Engineering a nanobody against a BRCT domain protein

The target is a BRCT domain-containing protein from Lactobacillales, possibly a single domain of it. The site combines strands and loops with flanking helices.

Target sequence: MKNEYVVFTGTLLSMTRQQAKALVYSLGGICQSTVTQKTTLLVSGISTIDLLTNDSCSEKRKEVENLIAKGYLISIINEKEFLNLANLKLNKLVNNSY

Starting nanobody: DVQLVESGGGLVQPGGSLRLSCAASGFTFSDYIMGWFRQAPGKEREFIGAISDDGGLRYYAISERGRFTISRDNSKNTLYLQMNSLRPEDTAVYYCAAKRDTGQKRFAVEEIDYWGQGTLVTVSS

Nothing here has been measured: structures and binding effects alike are computed. Numbering is sequential along each chain, not by an antibody scheme, and residues belong to the binder unless marked as the target's.

At the start, Ile33, Phe47, Ala50, Tyr59 and Phe107 gather around target Leu73. In CDR2, Asp54 forms salt bridges with target Lys89 and Lys92, Leu57 rests against target Leu85, and Arg58 makes a backbone hydrogen bond to target Ser75. In CDR3, Lys105 pairs its backbone with that of target Leu73. Each mutant is built from, and compared with, the best design so far, called the incumbent.

(1) The mutant with p.Asp54Glu, p.Arg58Asn and p.Lys105Leu has lower predicted affinity than the incumbent. Glu54 keeps the salt bridges, Asn58 and Leu105 keep their backbone hydrogen bonds, and residue 105 shifts from target Thr40 to target Lys38. These modest differences do not explain the loss.

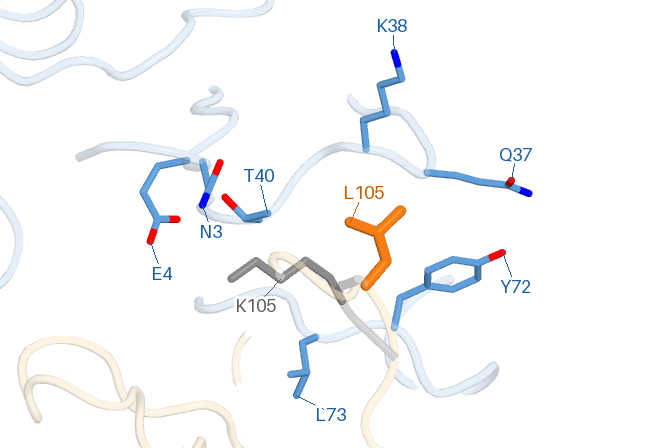
Replacement p.Lys105Leu, with the old side chain in gray, the new in orange, and target residues including Lys38, Thr40 and Leu73 in blue. These views use one predicted model apiece and draw its polar contacts as dashes; some don't hold up in repeat predictions, and the text doesn't count them.

(2) In a word, the prediction for p.Asp31Thr with p.Ala108Pro is better. Neither position steadily touches the target, before or after. Elsewhere, Leu57 gains contact with target Leu41 and Lys105 a salt bridge with target Glu4, while Ile33 and Arg106 loosen their contacts. Proline may stiffen CDR3, but its contribution is not isolated. This mutant becomes the incumbent.

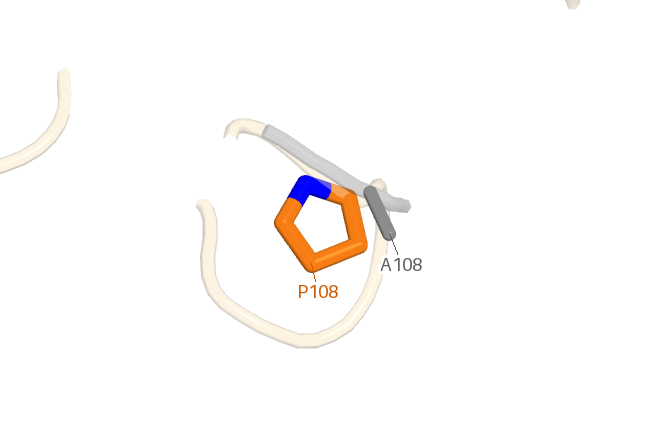
Replacement p.Ala108Pro, with no target residue near enough to draw.

(3) Predicted affinity for the p.Asp54Glu and p.Lys105Arg mutant goes down. Arg105 reproduces the lysine's contacts, but Glu54 loses the salt bridges to target Lys89 and Lys92. The longer acid may fit less well, although it keeps those bridges in mutant 1, so their loss cannot explain both results.

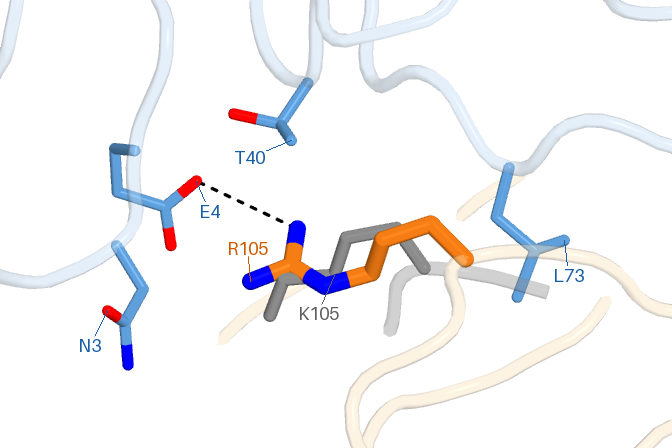
Replacement p.Lys105Arg beside target Glu4, Thr40 and Leu73.

(4) Once p.Gly55Leu, p.Leu57Val and p.Arg106Phe are introduced, the nanobody is expected to bind about as before. Leu55 reaches target Met1, Lys89 and Lys92, and Phe106 lies against target Gly71 and Tyr72. However, the shorter Val57 retains only target Leu85, and salt bridges to target Lys89 and Glu4 disappear. Gains and losses plausibly cancel, and the incumbent stays.

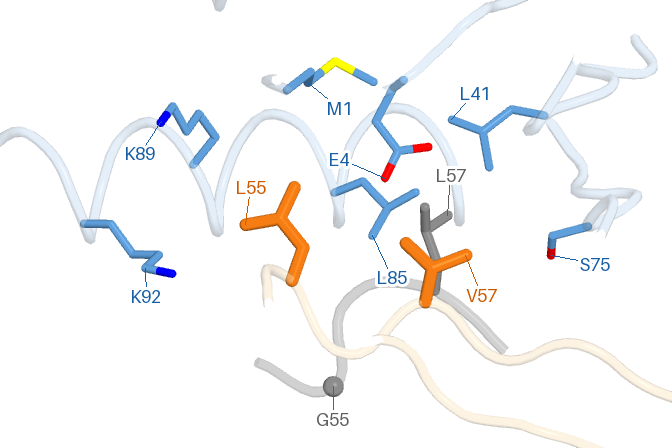
Replacements p.Leu57Val and p.Gly55Leu near target Met1, Leu85, Lys89 and Lys92.

(5) For p.Arg58Asn, p.Gly103Leu and p.Arg106Leu together, computed affinity relative to the incumbent falls. Leu103 settles against target Asn3 and Leu106 against target Gly71 and Tyr72, where contact had been marginal. Asn58 preserves the backbone bond, but Lys105 loses its salt bridge to target Glu4. Added packing does not guarantee improvement.

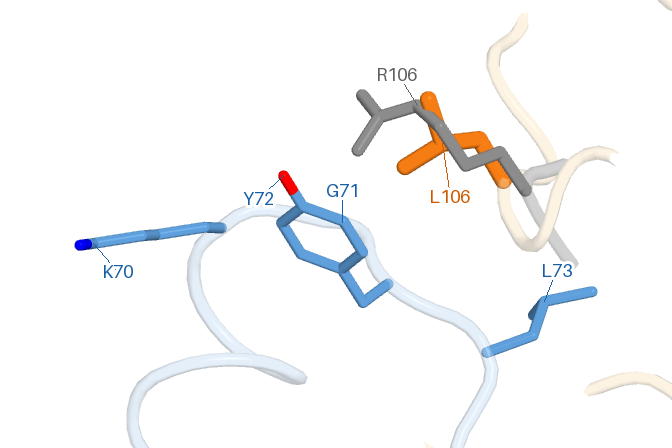
Replacement p.Arg106Leu beside target Lys70, Gly71, Tyr72 and Leu73.

(6) The binder is modified through p.Asp54Thr, p.Tyr59Leu and p.Arg106Ser, and its predicted affinity falls sharply. It can no longer be placed reliably on the target, so its new contacts are unknown. Likely causes include removing the charge of Asp54 and the ring of Tyr59, which covers target Leu73, Ile74 and Ser75 in the incumbent.

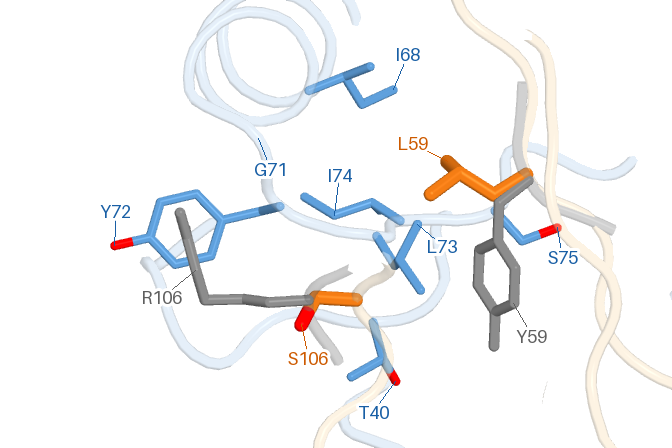
Replacements p.Tyr59Leu and p.Arg106Ser, laid onto the incumbent's pose, near target Tyr72, Leu73, Ile74 and Ser75.

(7) The mutant with p.Asp54Lys, p.Leu57Tyr and p.Tyr59Arg has far lower predicted affinity than the incumbent. No dependable binding geometry emerges. Judging from the old contacts, Lys54 would face like charges at target Lys89 and Lys92, Tyr57 might crowd its neighbors, and Arg59 would bring charge to a largely nonpolar patch.

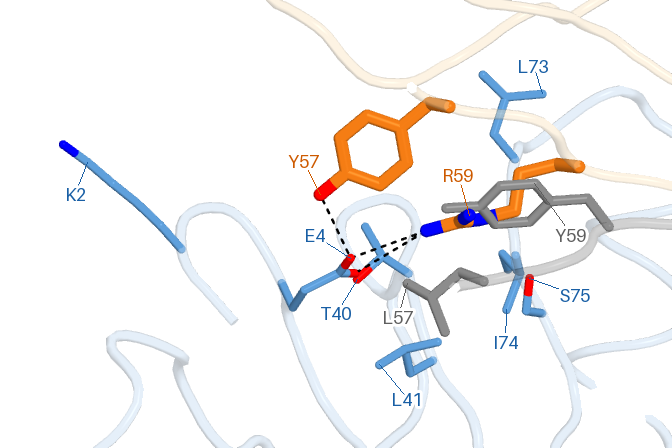
Replacements p.Tyr59Arg and p.Leu57Tyr near target Glu4, Leu41, Leu73 and Ser75.

(8) Summed up in a word, the computed result of p.Arg58Thr with p.Asp101Ser is worse. Thr58 keeps the backbone bond to target Ser75, and position 101 has no lasting contact in either form. Leu57 loses target Leu41, perhaps because a branched neighbor shifts it, but the contacts offer no firm explanation.

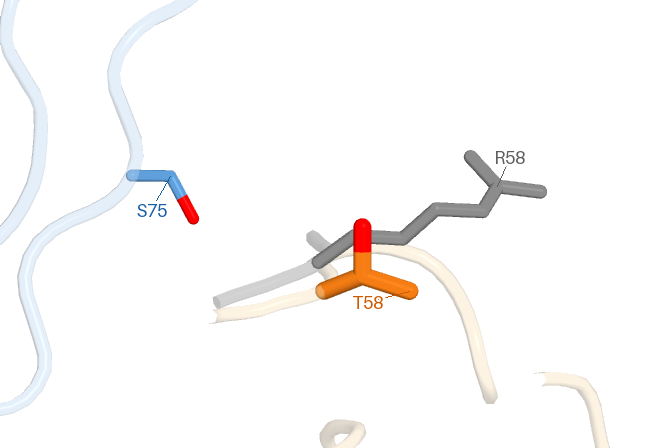
Replacement p.Arg58Thr beside target Ser75.

(9) Predicted affinity for the p.Gly103Pro and p.Lys105Gln mutant stays about the same. Pro103 makes fuller contact with target Asn3. Gln105 gives up the salt bridge to target Glu4 while retaining target Thr40 and the backbone pairing with target Leu73. That bridge seems dispensable, unless the proline compensates. The incumbent is retained.

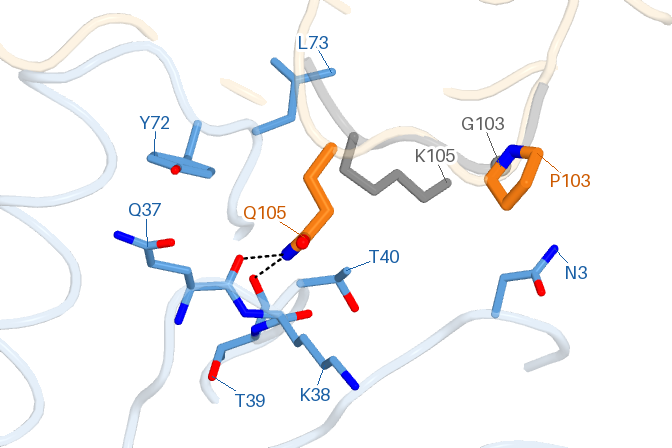
Replacements p.Lys105Gln and p.Gly103Pro near target Asn3, Thr40 and Leu73.

(10) Once p.Gly56Asp, p.Val109Ala and p.Ile112Val are introduced, the nanobody is expected to bind more tightly. Whereas Gly56 only grazes the helix, Asp56 lies against target Leu88 and Lys89 and forms salt bridges with target Lys89 and Lys92. Arg106 regains its hold on target Lys70 and Tyr72, though Leu57 leaves target Leu41. Positions 109 and 112 make no steady contact, so the new acid is the likeliest contributor, although it is not tested alone. All three replacements are carried forward.

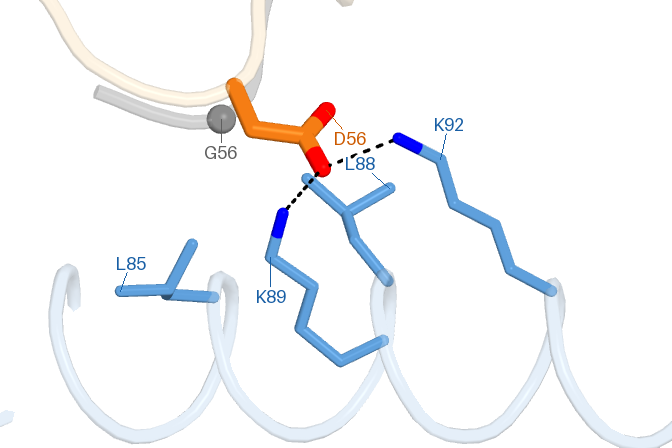
Replacement p.Gly56Asp beside target Leu85, Leu88, Lys89 and Lys92.

(11) For p.Ile33Leu with p.Asp56Ser, computed affinity relative to the incumbent stays roughly level. Either residue at 33 merely brushes target Leu73. Ser56 exchanges the aspartate's packing and salt bridges for a hydrogen bond to target Lys89, suggesting that a small polar group can suffice here. The incumbent is unchanged.

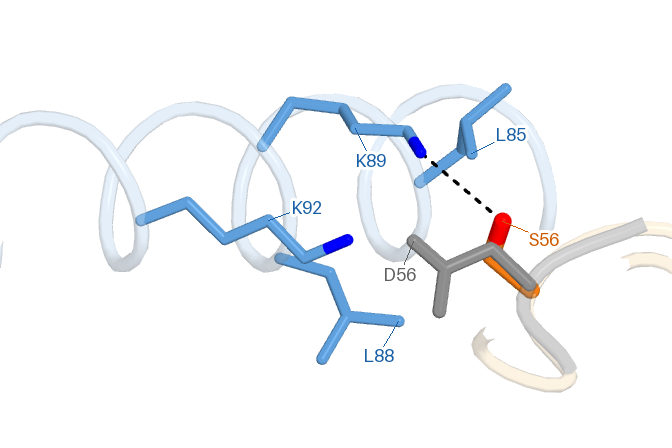
Replacement p.Asp56Ser beside target Leu88, Lys89 and Lys92.

(12) The binder is modified through p.Ile33Val and p.Tyr59Met, and its predicted affinity falls steeply. The complex has no trustworthy arrangement. Since Ile33 is peripheral, suspicion rests mainly on position 59, where flexible methionine probably cannot reproduce the broad, flat contact of tyrosine with target Leu73, Ile74 and Ser75.

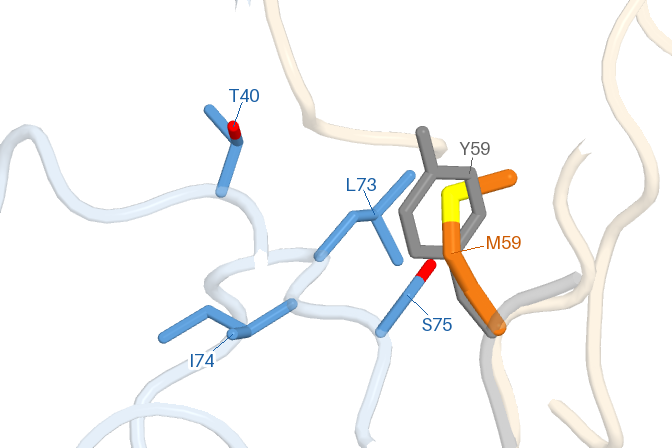
Replacement p.Tyr59Met near target Thr40, Leu73, Ile74 and Ser75.

(13) The mutant with p.Ile33Phe, p.Arg58Tyr and p.Tyr59Met has much lower predicted affinity than the incumbent. Its placement is again too uncertain to assign contacts. Aromatic rings at 33 and 58 apparently cannot stand in for the one removed from 59, and may bring problems of their own.

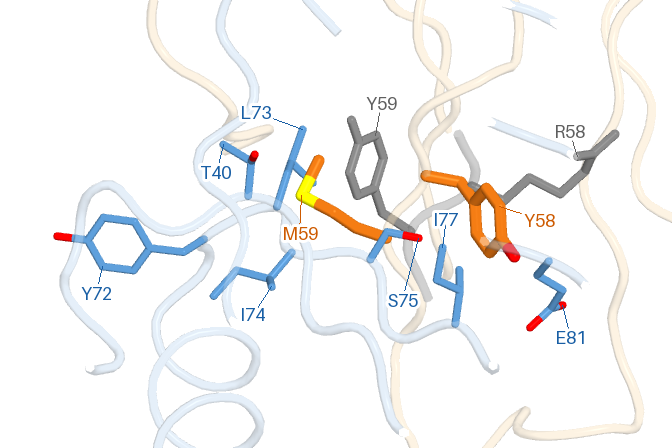
Replacements p.Tyr59Met and p.Arg58Tyr, laid onto the incumbent's pose, near target Leu73, Ile74, Ser75 and Ile77.

(14) In a word, the prediction for p.Lys99Leu with p.Lys105Arg is better. Arg105 keeps the lysine's contacts and adds hydrogen bonds to the backbone of target Thr39 and Leu73, a role well suited to its guanidinium group. Position 99 has no steady contact either way, and Phe47 loses target Leu73. Arginine also appears in mutant 3, without these extra bonds, so any benefit may depend on context, and Leu99 may contribute indirectly. This mutant becomes the incumbent.

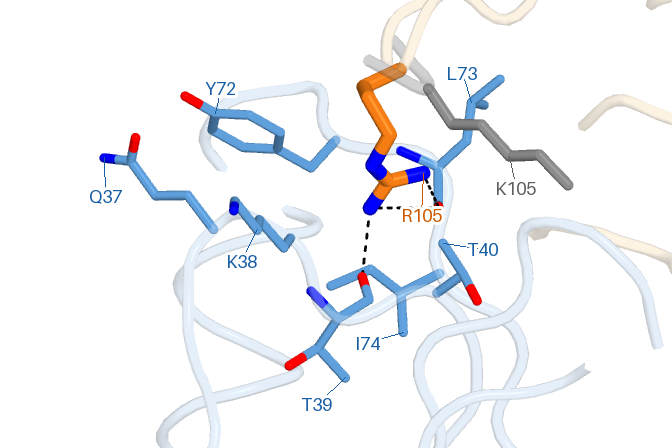
Replacement p.Lys105Arg beside target Thr39, Thr40 and Leu73.

(15) Predicted affinity for the p.Leu57Trp, p.Arg105Tyr and p.Arg106Glu mutant goes down greatly. No reliable complex is obtained. The arginines that donated hydrogen bonds to the target backbone are gone, and tryptophan may be too large for the space by target Glu4 and Leu85. These effects cannot be separated.

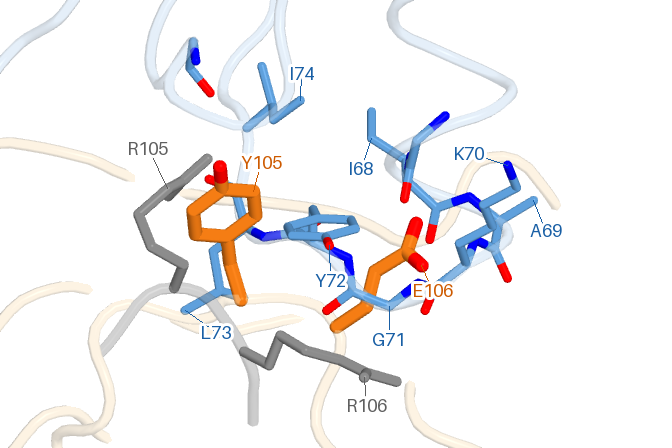
Replacements p.Arg105Tyr and p.Arg106Glu, laid onto the incumbent's pose, near target Thr39, Lys70, Tyr72 and Leu73.

(16) Once p.Asp54Gln and p.Arg105Glu are introduced, the nanobody is expected to bind far more loosely. Gln54 loses hold of target Lys89 and Lys92, and Asp56 also loses its bridge to the latter. Glu105 keeps the backbone pairing but moves from target Thr40 to target Tyr72 and lacks arginine's extra hydrogen bonds. Weakening CDR2 and CDR3 together may explain the size of the drop.

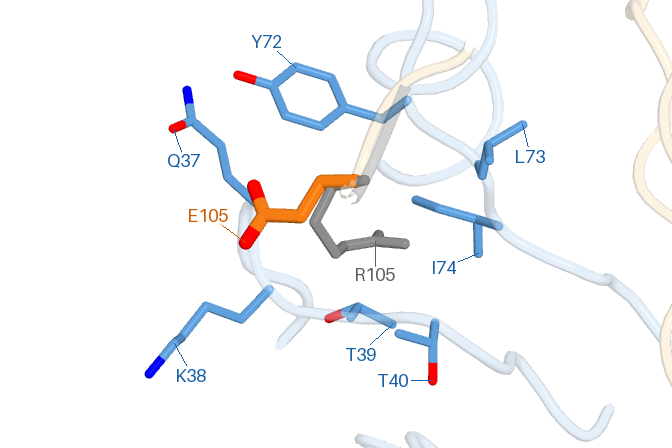
Replacement p.Arg105Glu beside target Thr39, Thr40, Tyr72 and Leu73.

(17) For p.Leu57Ile with p.Arg105Leu, computed affinity relative to the incumbent stays about level. Ile57, like leucine, touches target Glu4 and Leu85. Leu105 forgoes arginine's extra bonds and target Thr40, but meets target Tyr72 and preserves the backbone pairing. Nonpolar contact with that ring may repay the loss. The incumbent stays.

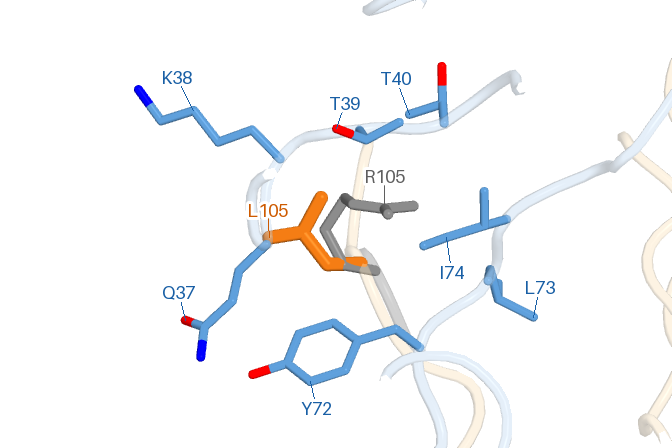
Replacement p.Arg105Leu beside target Thr40, Tyr72 and Leu73.

(18) The binder is modified through p.Asp56Leu, p.Gly103Pro and p.Arg105Lys, and its predicted affinity falls. Leu56 lies against target Leu85, Leu88 and Lys89 but cannot form salt bridges, while Lys105 lacks arginine's extra hydrogen bonds. Position 103 has no lasting contact. The missing polar interactions probably outweigh the added packing.

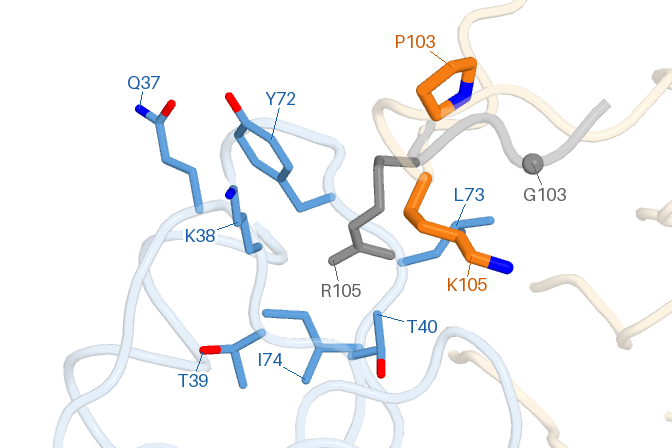
Replacements p.Arg105Lys and p.Gly103Pro, with target Thr39, Thr40 and Leu73.

The best design overall is mutant 14, predicted to bind far better than the start. It carries p.Asp31Thr, p.Gly56Asp, p.Lys99Leu, p.Lys105Arg, p.Ala108Pro, p.Val109Ala and p.Ile112Val, and its interface is modelled with confidence.

Final sequence: DVQLVESGGGLVQPGGSLRLSCAASGFTFSTYIMGWFRQAPGKEREFIGAISDDGDLRYYAISERGRFTISRDNSKNTLYLQMNSLRPEDTAVYYCAALRDTGQRRFPAEEVDYWGQGTLVTVSS

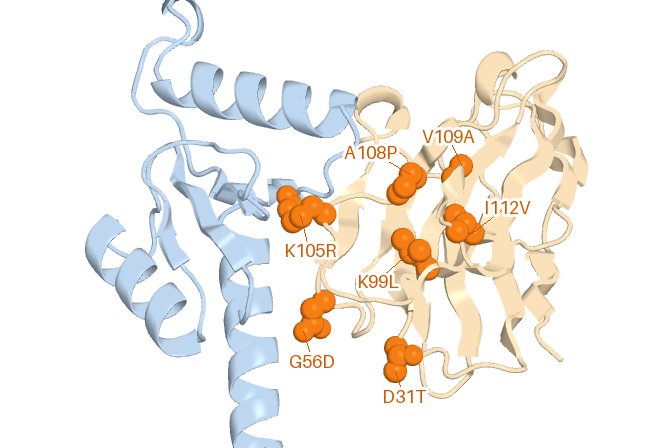
The final complex, with the target in pale blue, the binder in pale orange, and side chains that differ from the start as orange spheres.

Because every mutant combines replacements, the preferences of individual positions remain inferences. The predictions favor keeping Tyr59 over target Leu73, Ile74 and Ser75, and Asp54 opposite target Lys89 and Lys92. They also favor a small polar residue at 56, aspartate or serine, and a medium-sized aliphatic one at 57. Arg58 is best retained, although its backbone contact does not reveal why.

In CDR3, the predictions favor preserving the backbone pairing of residue 105 with target Leu73. Arginine suits that position, while glutamine and leucine are tolerated in some combinations. Arg106 and Phe107 cover the same target loop, and replacements away from the interface may also help. The changes to avoid are any substitution of Tyr59 or Asp54, even glutamate for the latter, large aromatic residues at 57, and acids at 105 or 106.